The target was a YjbQ family protein, possibly a single domain of it.

Target sequence: METTAPEQHRDLTDAVRDVVRRSGLASGLCHVMVLHSTAAVVVNETDDPNIGTDISVALDRAIPDRDGWLHDRIDDNASAHIKAALLGPSELVPVRDGELVLGTWQRIILMEFDGPRKRKVHVQLLPS

Starting nanobody, numbered sequentially along the chain: QVQLQESGGGLVQAGGSLRLSCAASGSNIGNRSMGWYRQAPGKQREFVAISVLIIEYVAGSVKGRFTISRDNAKNTVYLQMNSLEPEDTAVYYCNVDIGSGEYWGQGTQVTVSA

This is the structural model for those sequences.
Amino acid sequence: METTAPEQHRDLTDAVRDVVRRSGLASGLCHVMVLHSTAAVVVNETDDPNIGTDISVALDRAIPDRDGWLHDRIDDNASAHIKAALLGPSELVPVRDGELVLGTWQRIILMEFDGPRKRKVHVQLLPS
Amino acid sequence: QVQLQESGGGLVQAGGSLRLSCAASGSNIGNRSMGWYRQAPGKQREFVAISVLIIEYVAGSVKGRFTISRDNAKNTVYLQMNSLEPEDTAVYYCNVDIGSGEYWGQGTQVTVSA
């Protein structure tokens, strides 16, 4: 699966629900982790797609590209690494009665900071 | 109308490897949910693996041995099966869910001899 823009957000919630359903897990924890250092996973809103855009814009303002970062001497993507580190690569979401425990507005979102790229997301299910 | 064709099954010794393929025709499977299931004689069909969007997940019983992948250019999903055990002997079925319905292949036999 590839992202399609340098910065992008993508709702993973329904895909994660499908994994939980097919696994048969009734109760436990669902860990969602992007296996890359320049992307992140957050729980936030997608009903208004502007929220994801605003997060990216805010991070761009706080962490500009090519702002004297040492890693830019190697790969010219230091800002993407910093943004990903601030948000984190993973989320833990409870499972109860076979369903993800999310609030009405909460979605599991992949945040891309160094795209377009092929990205892998790992889901780990832990029964309880 | 989606049609699924599994291939790559066969007879293999314990510890061996096989790669199953599932080619879809009649629609582009894209990022849709596509999975592998298996059914041993006299047993219920059991979930093996799923690929959906950018997520890949395998059942606990095959974790570390089986890997699911896809090639969207070929409209095909793969199941790489390593370190096969006699208990993996089953007919393996491909499945896709495209919103309008769930579609199944005819299956491919995998037989693992001791």

All structures and effects on binding reported here came from computation, and none was measured.

In the first trial, Ile50Val produced much tighter predicted binding. This CDR2 residue lay against the target's helical Arg22 both before and after losing a methyl group. Elsewhere, the binder's Tyr57 exchanged target Ser23 for Val123, its Ile54 lost a backbone hydrogen bond to target Val121, and its Asp97 approached the like-charged target Asp18. These mixed changes did not explain the gain, although the smaller side chain may have fitted more easily against the helix. The variant became the baseline.

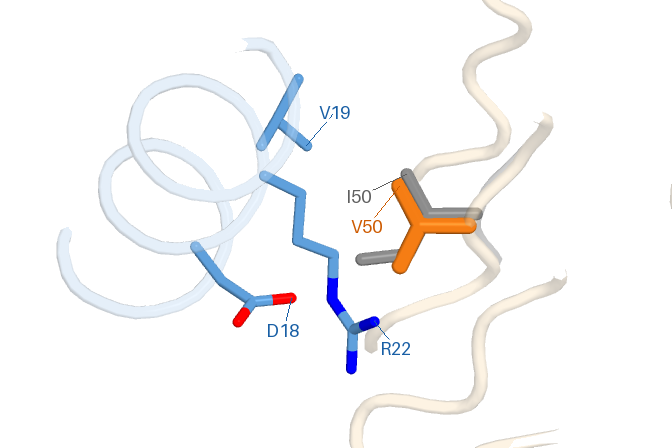
Ile50Val beside target Asp18, Val19 and Arg22, with the old side chain in gray, the new one in orange and target residues in blue. In every panel, a dashed line is a polar contact in that particular model; the discussion ignores those that don't recur across predictions.

For Val52Thr, also in CDR2, the predicted verdict was unfavorable. Threonine kept valine's contact with target Ala15, while the binder's Asn31 lost touch with target Met1. The two side chains have similar shapes, so the cost plausibly came from placing a hydroxyl against a methyl group that cannot hydrogen bond. Val52 was retained.

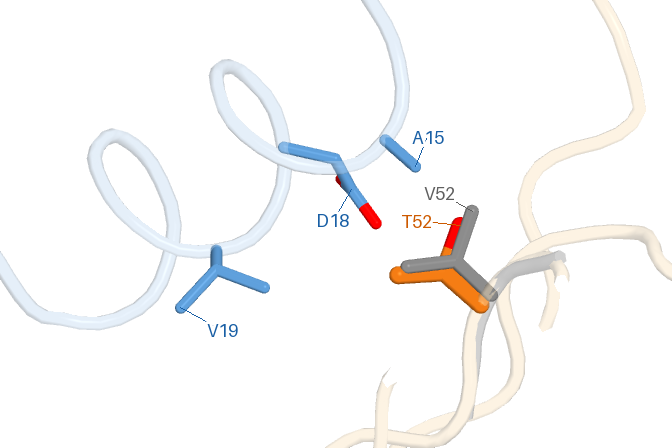
Val52Thr beside target Ala15, Asp18 and Val19.

The Ile55Trp variant was expected to bind far more weakly than the baseline. Ile55, in CDR2, had sat between Ala15 and Val16 of the target helix and Val121 and Val123 of a target strand. The variant could not be placed reliably, so its contacts were unknown, but the indole was probably too large for this hydrophobic groove. The mutation was discarded.

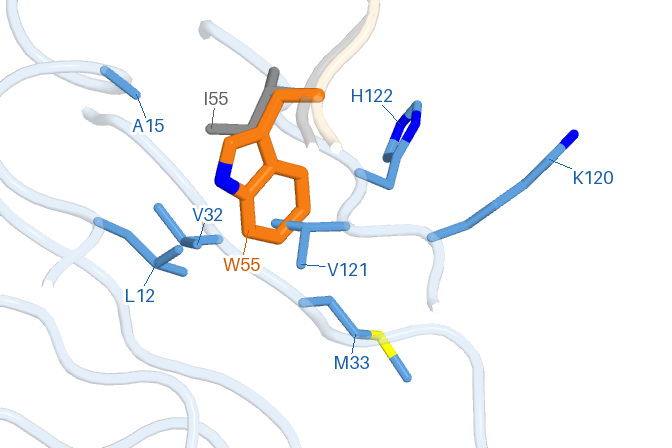
Ile55Trp laid onto the baseline pose, near target Leu12, Ala15, Val32 and Val121.

Leu53Ile, in the same loop, produced much weaker predicted binding. Leucine had touched target Leu12 and Ala15, whereas isoleucine reached only Ala15. Branching closer to the backbone may have suited this position poorly. The binder's Ile54 regained its backbone hydrogen bond to target Val121, but this did not compensate, and Leu53 stayed.

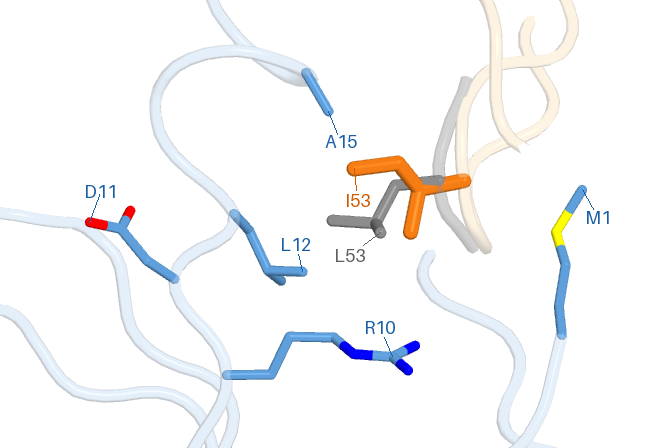
Leu53Ile near target Arg10, Leu12 and Ala15.

For Ile54Pro combined with Ile55Leu, the computed verdict was strongly unfavorable. Proline kept the contacts of Ile54 with target Met1, Leu12 and Val121, and Leu55 added target Val19 to the groove contacts. However, the binder's Leu53 lost target Ala15, and its Asn31 lost target Met1. The loop may have settled less well, but this trial could not divide the cost between the mutations. Neither was kept.

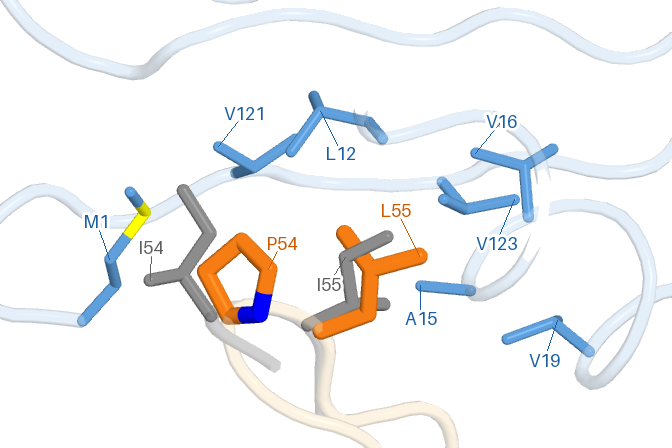
Ile54Pro and Ile55Leu among target Met1, Leu12, Ala15, Val19 and Val121.

The Ser33Thr variant, altered in CDR1, was predicted to bind much more weakly than the baseline. Serine had hydrogen bonded to both Asp18 and Arg22 of the target, whereas threonine held only Asp18. Its extra methyl group may have kept the hydroxyl from serving both partners. A new salt bridge from the binder's Glu102 to target Arg22 and the return of the backbone bond at position 54 did not make up the loss, so Ser33 remained.

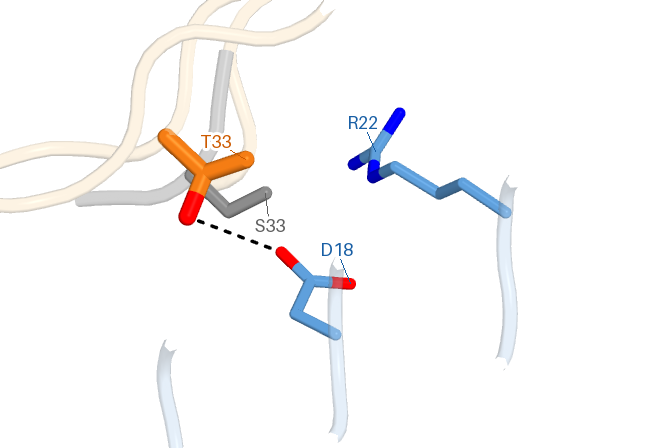
Ser33Thr beside target Asp18 and Arg22.

Ile54Met produced tighter predicted binding. Methionine kept target Met1 and Val121, gave up Leu12, and reached Leu110 and Arg119, while its backbone hydrogen bonded to Val121. The longer, flexible side chain probably covered this part of the target better. The backbone bond alone was an unlikely explanation, since it had also appeared in poorer variants. Met54 joined Val50 in the baseline.

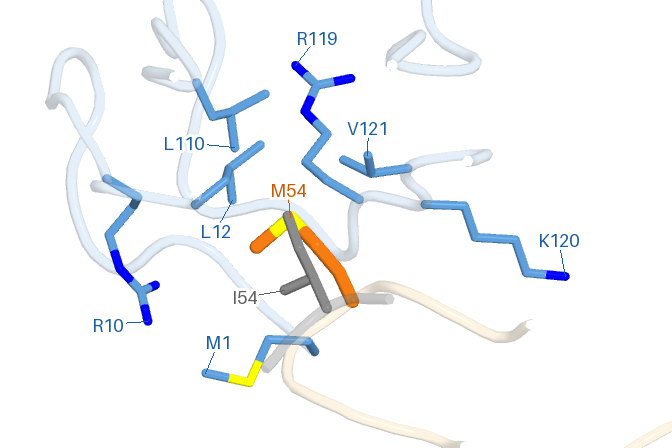
Ile54Met among target Met1, Leu12, Leu110, Arg119 and Val121.

For Met54Phe, the predicted verdict was neutral. The ring preserved all of methionine's contacts and added target Glu2, Thr3, Arg10 and Leu12, while the binder's Leu53 lost target Leu12. The site evidently had room for an aromatic group, but the wider contact brought no clear benefit, perhaps because it partly displaced a neighbor's. Met54 was retained.

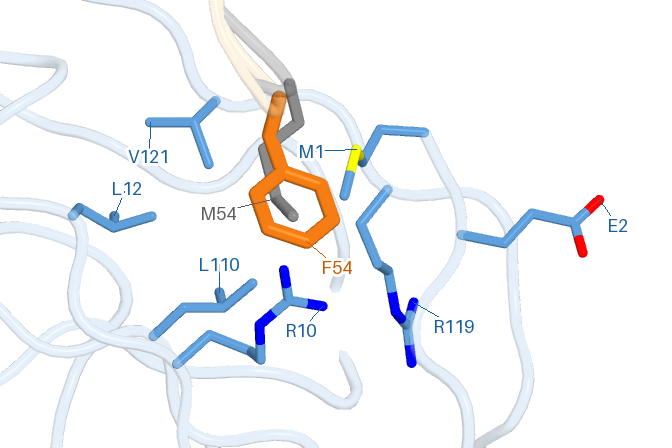
Met54Phe among target Met1, Glu2, Arg10, Leu12, Leu110 and Arg119.

The variant carrying Met54Leu and Ile55Leu was expected to bind far more weakly than the baseline. Leu54 touched only target Met1 and Val121, losing Leu110, Arg119 and the backbone hydrogen bond. Leu55 added target Val16 and Val19 to the Ala15, Val121 and Val123 contacts that isoleucine made in this baseline. Shorter reach at 54 and altered shape at 55 could both have contributed, and the pair was dropped.

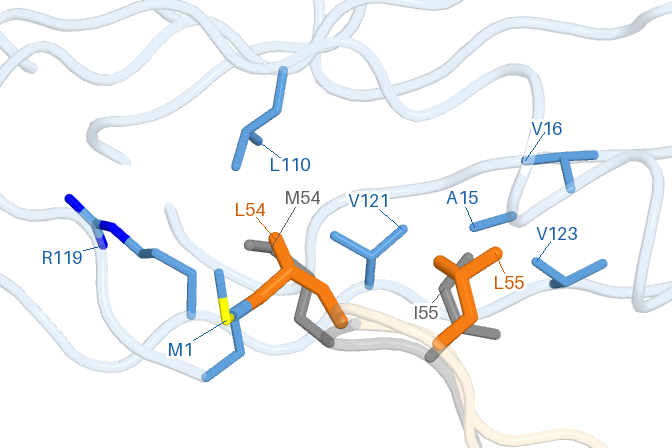
Met54Leu and Ile55Leu near target Met1, Ala15, Val16, Leu110 and Val121.

The reversion Val50Ile produced much weaker predicted binding. Isoleucine touched target Asp18 as well as Arg22, and the framework residue Phe47 of the binder lost target Ser23. In agreement with the first trial, this suggested that the extra methyl group crowded the helix, here next to a charged side chain. Val50 stayed.

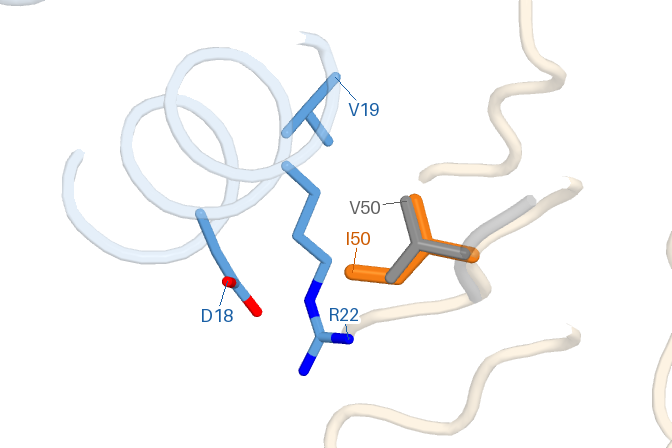
Val50Ile beside target Asp18, Val19 and Arg22.

For Ile55Trp, now in the Met54 background, the computed verdict was strongly unfavorable. Isoleucine had rested on target Ala15, Val121 and Val123, whereas the tryptophan variant again gave no dependable model of the complex. The change next door had apparently made no room for so large a ring, and the baseline stood.

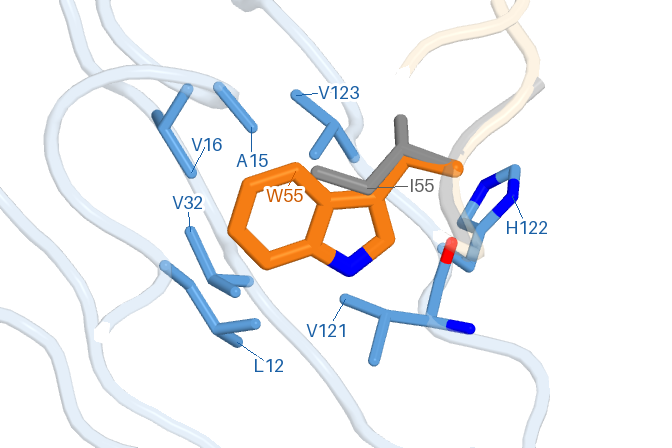
Ile55Trp superimposed on the baseline pose, near target Ala15, Val16, Val121 and Val123.

The variant with Leu53Asp and Met54Pro was predicted to bind about as well as the baseline. Asp53 left target Leu12 and Ala15 to lie against Met1 and hydrogen bond to its backbone. Pro54 exchanged target Leu110 and Arg119 for Leu12, and kept Met1 and the backbone bond to Val121, presumably through its carbonyl, since proline has no amide hydrogen. The binder's Ser33 gained a hydrogen bond to target Arg22 involving the backbone, Ile55 gained target Val19, and Asn31 lost target Met1. Gains and losses may have cancelled, and the pair was not adopted.

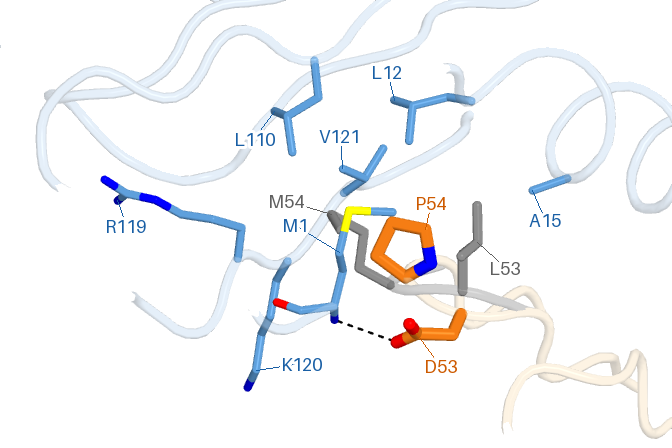
Leu53Asp and Met54Pro near target Met1, Leu12, Ala15 and Val121.

Ile55Leu on its own produced weaker predicted binding. Leucine kept target Ala15, Val121 and Val123 and added Val16 and Val19, so touching more residues did not mean a better fit. The groove seemed to prefer the shape of isoleucine, which was retained. The result also suggested that Leu55 accounted for part of the loss in both double mutants containing it.

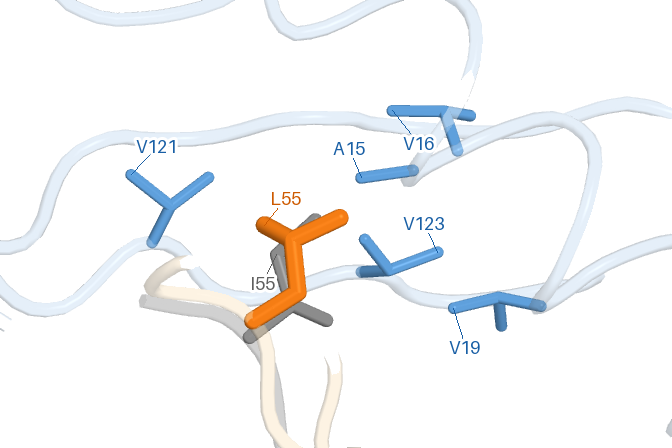
Ile55Leu among target Ala15, Val16, Val19, Val121 and Val123.

For Ile55Val, the predicted verdict was strongly unfavorable. Valine touched the same target residues as isoleucine, namely Ala15, Val121 and Val123, so the contacts did not explain the loss. Being one carbon smaller, it may have left the groove incompletely filled. Ile55 stayed.

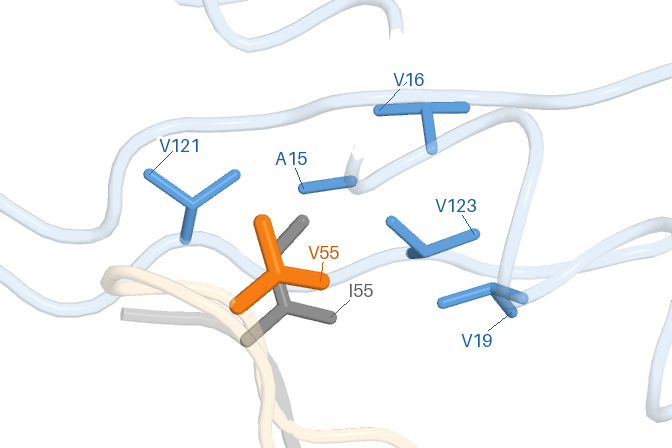
Ile55Val among target Ala15, Val16, Val19, Val121 and Val123.

The variant with Gly30Ser and Leu53Asp was expected to bind more strongly than the baseline. In CDR1, Gly30 had made no persistent contact, and serine only grazed target Met1, which the binder's Asn31 no longer touched. Asp53 traded hydrophobic contact with target Leu12 and Ala15 for a salt bridge to Arg10, against which the binder's Met54 now also lay. The charge pair was a plausible source of the gain, but neither mutation was tested alone, and serine might have helped by restraining its loop. Both were kept.

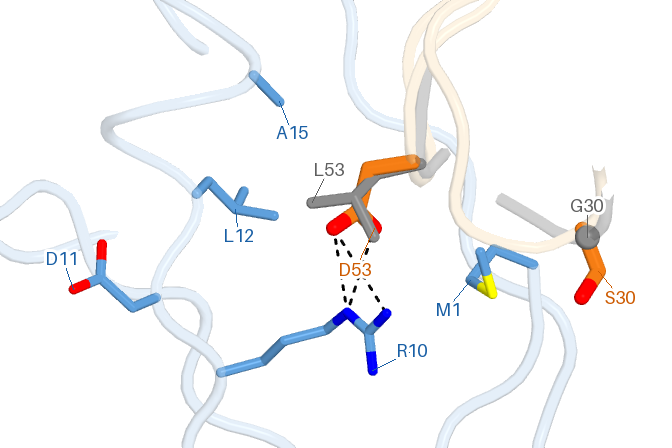
Gly30Ser and Leu53Asp near target Met1, Arg10, Leu12 and Ala15.

This variant, carrying Gly30Ser, Ile50Val, Leu53Asp and Ile54Met, was the best overall. Its interface was modelled with confidence, and its predicted binding was far stronger than that of the starting nanobody.

Final sequence: QVQLQESGGGLVQAGGSLRLSCAASGSNISNRSMGWYRQAPGKQREFVAVSVDMIEYVAGSVKGRFTISRDNAKNTVYLQMNSLEPEDTAVYYCNVDIGSGEYWGQGTQVTVSA

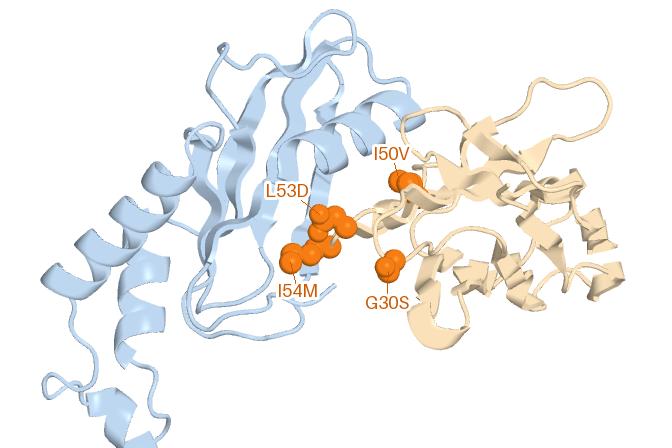
The whole final complex, with the target in pale blue, the binder in pale orange and side chains that differ from the start as orange spheres.

Taken together, the predictions favored a binder whose CDR2 fitted closely between the target's helix and the neighboring strand. They favored isoleucine at 55 for the groove of target Ala15, Val16, Val121 and Val123, and a long or large hydrophobic side chain at 54, methionine or phenylalanine, reaching target Leu110 and Arg119. Against the helix, small nonpolar valines were preferred at 50 and 52. The binder's Tyr57, never varied, covered target Val19, Val123 and Leu125.

Among polar contacts, the predictions favored serine at 33, bridging target Asp18 and Arg22, and aspartate at 53 facing target Arg10, at least when accompanied by Ser30. In the final model, the binder's Tyr37 and Asn95 also hydrogen bonded to target Arg22, its Phe47 lay against that residue, and its Asp97 and Glu102 formed salt bridges with target Arg21, although none of these was varied. The changes to avoid, by prediction, were an extra methyl group at 33 or 50, a hydroxyl at 52, isoleucine at 53, and a larger, smaller or differently branched side chain at 55.